A nanobody against an NPCBM/NEW2 domain-containing protein

A phenylalanine in a tyrosine-rich loop marks one side of a binding site on an NPCBM/NEW2 domain-containing protein from Kitasatospora. Beside it lie strands bearing charged and polar side chains. The structures and binding effects described here all come from computation, not from experiment.

Target sequence: MDDLQPVDNHRGKYDRGPQSVNGTLYPTVLSSTCATSTWQLDRQYTRLTVSYGLADSSSSGKTVQMYIELDGTRKLERDVAVGSTTPVDLDVRGVFRITLASNYCYAFGLNNVGAWIDPVVIKAP

Starting nanobody: QVQLQESGGGLVQAGGSLRLSCAVSGITVSIANMYWYRQAPGKQRELVAIILTSGLTEYADSAKGRFTISRDNTKNTVYLQMDNLKPEDTAVYYCNAERSASEYWGQGTQVTVSS

This is the structural model for those sequences.
Amino acid sequence: MDDLQPVDNHRGKYDRGPQSVNGTLYPTVLSSTCATSTWQLDRQYTRLTVSYGLADSSSSGKTVQMYIELDGTRKLERDVAVGSTTPVDLDVRGVFRITLASNYCYAFGLNNVGAWIDPVVIKAP
Amino acid sequence: QVQLQESGGGLVQAGGSLRLSCAVSGITVSIANMYWYRQAPGKQRELVAIILTSGLTEYADSAKGRFTISRDNTKNTVYLQMDNLKPEDTAVYYCNAERSASEYWGQGTQVTVSS
């Protein structure tokens, strides 16, 4: 996914770059306080691998709603707190579009940052 | 064909209570993030309360401790209980539903708090 640009951004957009999550600095992270972005896969891939968490700058008392949708169908949804990373491995065969969301858009003065760590799509043979 | 209809607004004395309702059709409220906003004359619309799909709630500082958002999935309705109302709470209150990249708004209900 590092070579792909989103075809749609709603509310905000992801920053690409290093982020510290649960005490580890990762070089390749999509991060945002508020973004719902969609990438076009055009049925060219078989797997998505990514880990998720909150950037360590985030407040410990709050969560971020993070989700993944494949062609409009929600496959994962979590209220994510600082202090963990969780791996995800999804079948994306036949998938046209993928949506990644980090929903802390209305945080009432707090800055919690959702992090999609090392997002990779595996090209079909 | 998603529709949100607010009700329950009106005139109330300072210190009083109102319960706003947002009746929703066309989507199930439990799959959407539901919001209450308000807008006073000459001011920007501001977020007051959130109830997420998980049932998790958050409030603006101006509402915390006085307002409670809730939802009744059997009636497909979201509520805002407003207690200890102040003249500063006078505004049009709007219900908002968010699912993925889609947002839906109601028409608003007027709340007027007299001193």

Residues are numbered sequentially along each chain, not by an antibody scheme. At the start, binder Y35, L47, I50, E58 and A60 gather around target Y106 and F108. Binder N33 in CDR1 and T53 and S54 in CDR2 hydrogen-bond to a patch formed by target Q65, E77 and D79. In CDR3, E98 and E103 form salt bridges with target R11, and S100 hydrogen-bonds to target E69 and R74.

The first step makes L52I and T53N in CDR2. Binder L52 grazes target Q65 and D79, while T53 hydrogen-bonds to target Q65 and E77. The variant ranks lower and is set aside. N53 keeps the same partners and I52 still brushes D79, so the contacts offer little explanation.

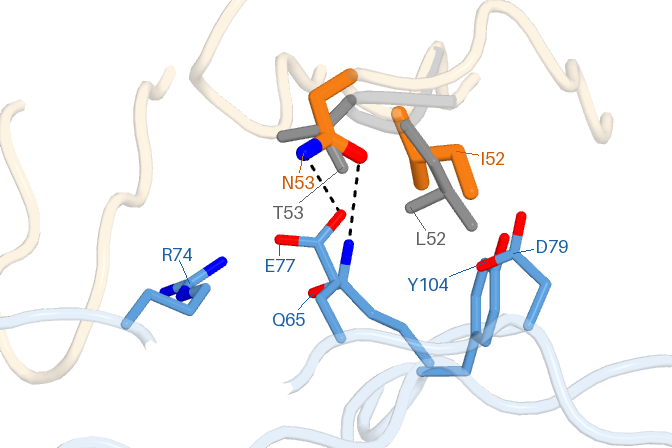
L52I and T53N near target Q65, E77 and D79, with old side chains gray, new ones orange and target residues blue. In every panel, a dashed line is a polar contact in that particular model; some don't hold up in repeat predictions, and the text doesn't count them.

N33D and E58F alter the asparagine that bonds to target Q65 and the CDR2 glutamate that rests on target K62 and F108. This design is predicted to bind much more weakly, and it cannot be placed reliably on the target. An aspartate near the acidic patch around Q65 may be repelled, though either replacement could be responsible.

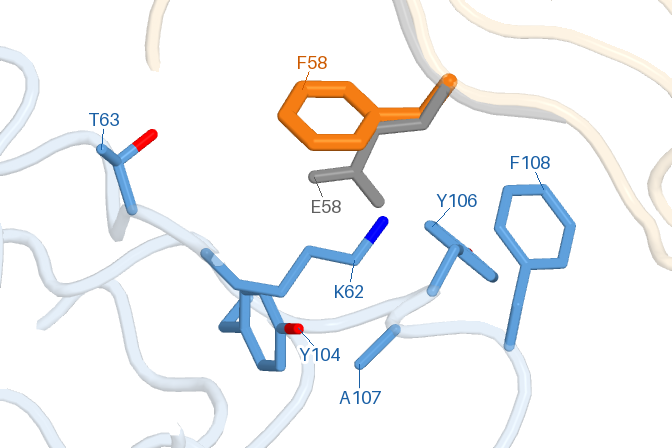
E58F laid onto the earlier design's pose, near target K62, T63 and F108.

The next step pairs E58L with A101N, changing the same glutamate and a CDR3 alanine that lies against target H10. The modelled interaction gets weaker. N101 keeps that contact and adds a hydrogen bond to target D8, while L58 retains F108 but leaves K62. Losing contact with the lysine may cost more than the new bond returns.

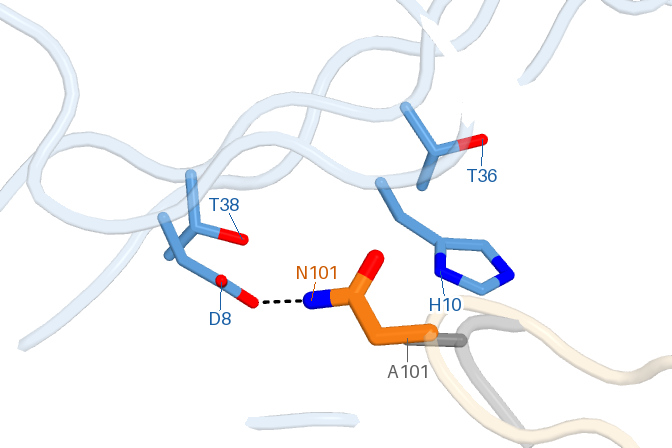
A101N with target D8, H10 and T36.

E98K and E103W replace the CDR3 glutamates that pair with target R11. The design ranks far lower, with no dependable binding geometry. The likely cause is electrostatic, since the arginine loses its acidic partners and faces a lysine instead.

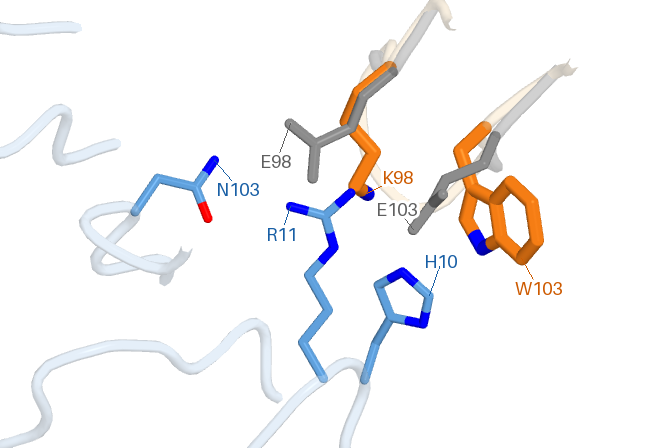
E98K and E103W laid onto the earlier design's pose, beside target H10, R11 and N103.

E58A shortens the side chain lying on target K62 and F108, and S100W replaces the serine bonded to target E69 and R74. Together they are predicted to diminish binding sharply. The arrangement of the complex is uncertain, but a bulky indole probably fits poorly where a small hydroxyl links charged residues.

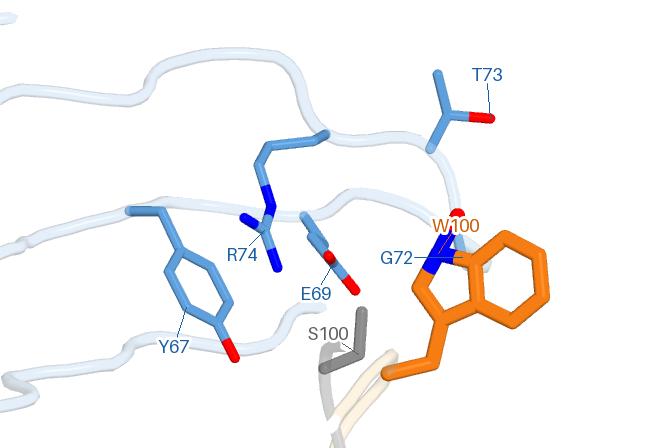
S100W with target Y67, E69 and R74.

L52I returns alongside S100M, altering the light touch on target Q65 and D79 and the serine's bonds to target E69 and R74. The variant ranks far below the starting design and has no well-defined placement. Methionine cannot reproduce the hydroxyl's bonding, which may explain the loss, although L52I could contribute.

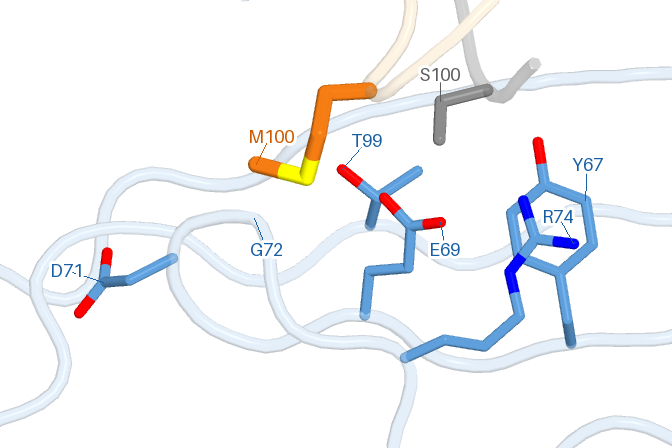
S100M among target Y67, E69, R74 and T99.

L52R and E58Y come next, again on the starting design, where the leucine only skims target Q65 and D79 and the glutamate leans on target K62 and F108. The variant is predicted to bind more tightly and becomes the best design so far. R52 forms a salt bridge with D79, lies along Q65, and hydrogen-bonds to target Y106 and to the side chain and backbone of target T63. Y58 keeps the glutamate's packing partners and also bonds to the side chain and backbone of T63. Elsewhere, binder E98 gains a hydrogen bond to target N103. Both new residues plausibly help by reaching polar groups that the binder had left unused, but their shares cannot be separated.

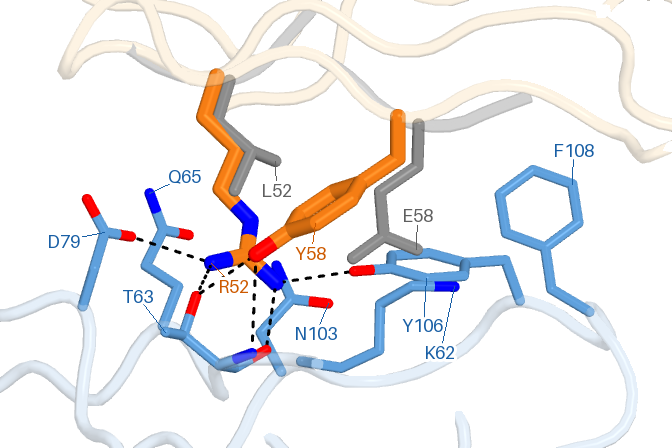
L52R and E58Y with target K62, T63, Q65, D79, Y106 and F108.

With R52 and Y58 carried forward, R99S and E103Q are made in CDR3. Binder R99 lies against target R74 despite their like charges, and E103 pairs with target R11. The modelled interaction gets much weaker. S99 finds no lasting partner, Q103 hardly reaches R11, and binder S100 loses its bond to R74. Any relief from repulsion seems outweighed by the lost salt bridge and the looser hold on R74.

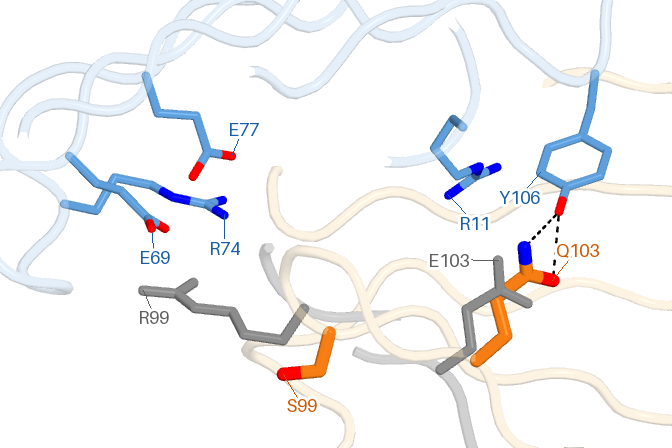
R99S and E103Q with target R11, E69 and R74.

Y58W and S100T change the tyrosine that engages target K62, T63 and F108 and the serine that links target E69 and R74. The ranking is about the same, and neither is kept. W58 makes no stable contact, and binder L47 and A60 come away from F108. T100 preserves the serine's hydrogen bonds and adds packing against target Y67 and E69. A gain at one position may offset a loss at the other.

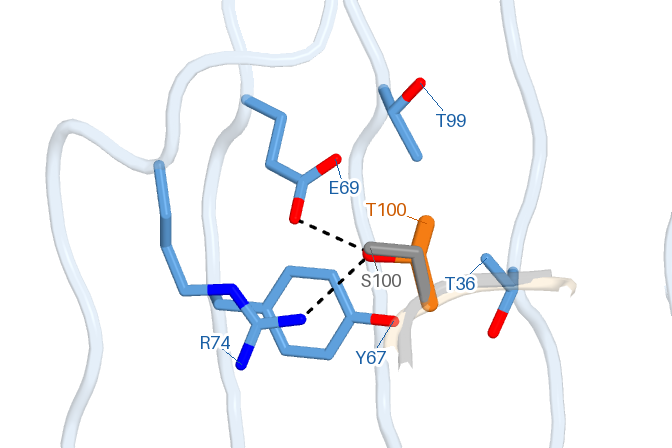
S100T with target Y67, E69 and R74.

Y59L and A101T alter a CDR2 tyrosine at the fringe of target F108 and the alanine against target H10. Predicted binding is essentially unchanged, and the best design so far stands. Each new residue touches what its predecessor did, suggesting some tolerance at these positions.

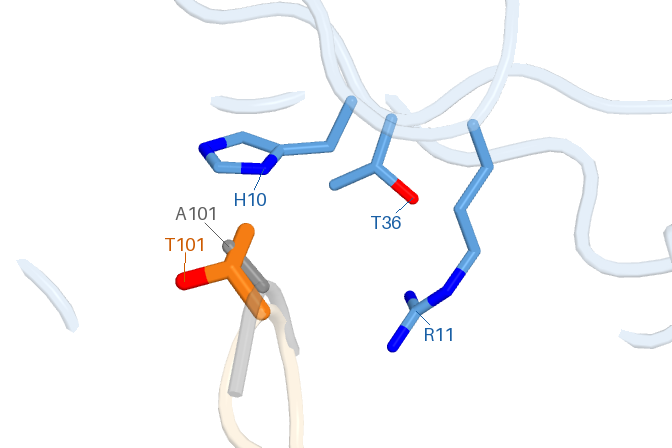
A101T beside target H10, R11 and T36.

N33D is now combined with Y58E, changing the amide bonded to target Q65 and the ring that meets target K62, T63 and F108. The design ranks far lower, and its position on the target is unresolved. Reverting to glutamate presumably gives up the T63 bonds. Yet the starting design docks with that glutamate, so suspicion also falls on D33, which again accompanies a large loss.

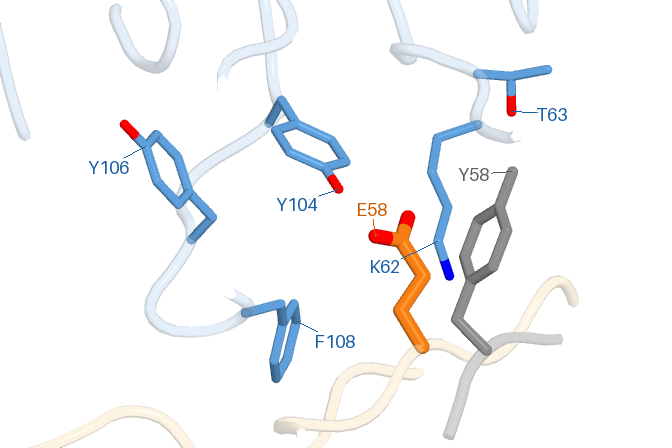
Y58E with target K62, T63 and F108.

R52P and S100P put prolines in place of the arginine spanning target T63, Q65, D79 and Y106 and the serine bonded to target E69 and R74. Much weaker binding is predicted, with no trustworthy model of the complex. Proline offers none of those side-chain hydrogen bonds and may also distort the loops.

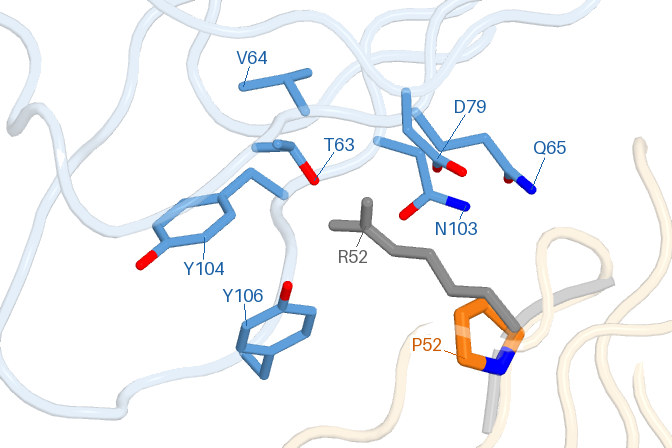
R52P laid onto the earlier design's pose, near target T63, Q65, D79 and Y106.

E98D shortens the acid that engages target R11 and N103, while R99E reverses the charge lying against target R74. The pair ranks far lower. D98 keeps the salt bridge and bonds to target H10 instead of N103, but E99 settles on no target residue. New contacts from binder R52 to target V64 and from the binder S100 backbone to target Y67 do not compensate. Reach and geometry seem to matter here more than simple charge matching.

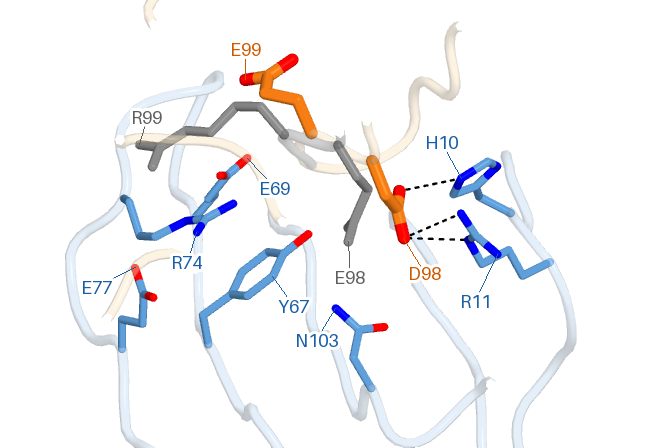
E98D and R99E with target H10, R11, R74 and N103.

R52G and T53D act on neighbours in CDR2, the arginine paired with target D79 and the threonine bonded to target Q65 and E77. They are predicted to diminish binding greatly, and no reliable complex emerges. Removing a positive charge and adding a negative one probably sets the loop against the acidic E77 and D79.

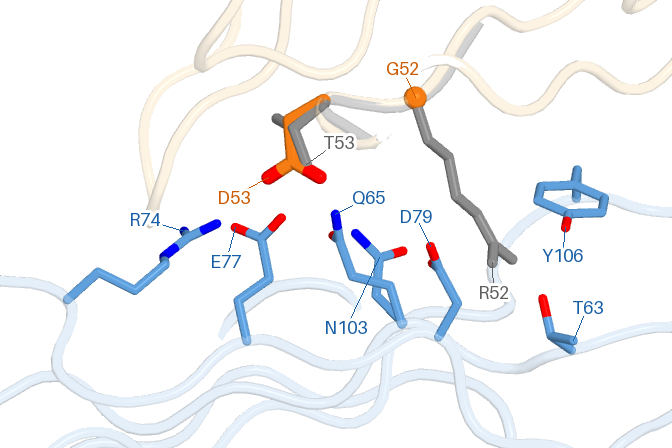
R52G and T53D laid onto the earlier design's pose, near target T63, Q65, E77 and D79.

Y59F and S100L each remove a hydroxyl, from the tyrosine that grazes target F108 and from the serine bonded to target E69 and R74. The modelled interaction becomes far weaker. F59 behaves like the tyrosine. L100 rests on target Y67 and E69 without hydrogen bonding, and binder R99 no longer packs against R74. The leucine is the likelier cause, suggesting that packing cannot substitute for polar bonds here.

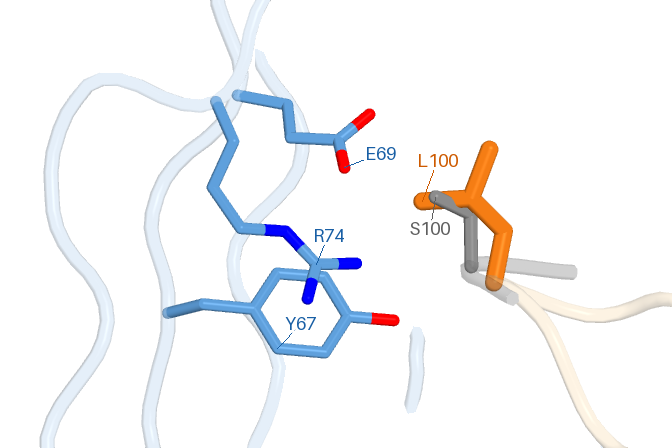
S100L with target Y67, E69 and R74.

Y35G and T53S both trim side chains. In the best design so far, CDR1 Y35 only brushes target R11 and N103, while T53 bonds to target Q65 and E77. The variant ranks higher, and both replacements are carried forward. S53 keeps those bonds, and G35 has no persistent contact. Binder A101 gains packing against target R11, while binder I50 and R99 lose theirs against target F108 and R74, respectively. Removing an underused ring may let the interface settle differently, but the contacts give no clear explanation.

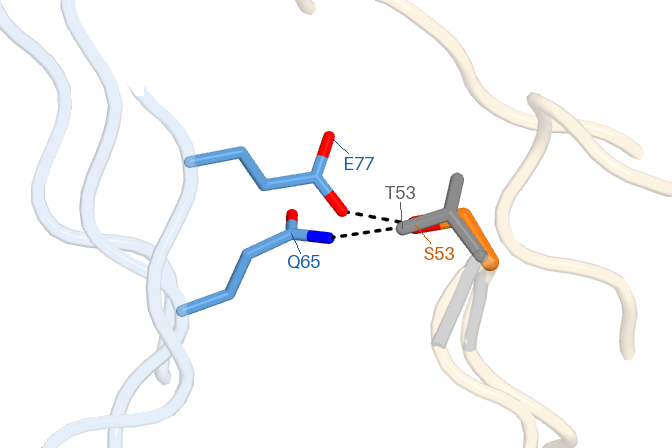
T53S with target Q65 and E77.

On that background, G35M adds a side chain where glycine has no stable contact, and S100T adds a methyl group to the serine bonded to target E69 and R74. The pair is predicted to boost binding and is kept. M35 lies against target Y106, and T100 retains the hydrogen bonds while packing against E69. Binder E98 now also rests on Y106, binder E103 hydrogen-bonds to it, and binder Y58 packs against target K62. A snugger fit around Y106 and E69 is a plausible reason, though neither replacement is tested alone.

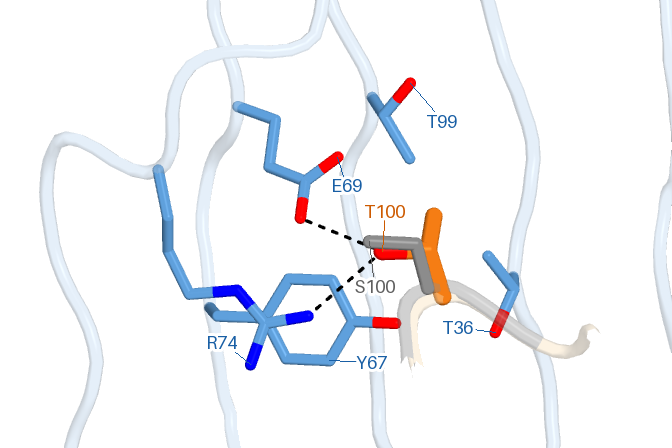
S100T among target T36, Y67, E69, R74 and T99.

This design is the best overall and ranks far higher than the start, from which it differs by Y35M, L52R, T53S, E58Y and S100T.

Final nanobody: QVQLQESGGGLVQAGGSLRLSCAVSGITVSIANMMWYRQAPGKQRELVAIIRSSGLTYYADSAKGRFTISRDNTKNTVYLQMDNLKPEDTAVYYCNAERTASEYWGQGTQVTVSS

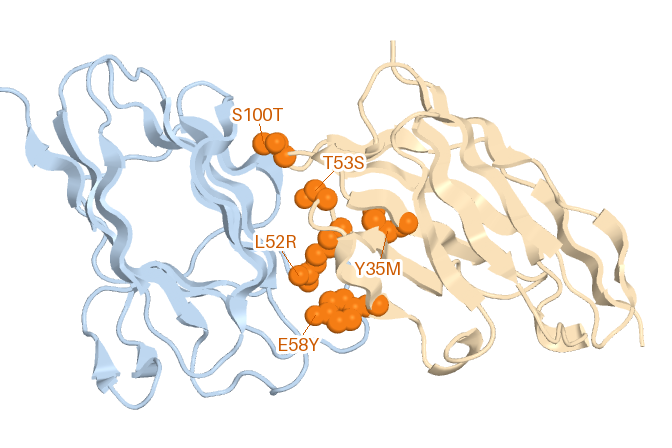
The whole final complex, with the target pale blue, the binder pale orange and side chains that differ from the start as orange spheres.

The predictions favor a binder that answers the target's polar strands with matching groups while packing around its aromatic loop. In CDR2, that means arginine at 52 to reach target D79 and T63, a small hydroxyl residue at 53 for target Q65 and E77, and tyrosine at 58 to cover target F108 while bonding to T63. Binder M35, L47 and I50 supply nonpolar surface for target Y106. In CDR3, the favored residues are glutamates at 98 and 103 for target R11, and serine or threonine at 100 for target E69 and R74. Binder positions 59 and 101 appear more forgiving.

Because the replacements come in pairs, the cautions are inferences. The predictions disfavor aspartate at binder position 33 or 53, glycine or proline at 52, and bulky hydrophobic residues or proline at 100. They also disfavor shortening or neutralizing the acids that meet target R11, and they give no support to replacing binder R99 merely because it sits near a like charge.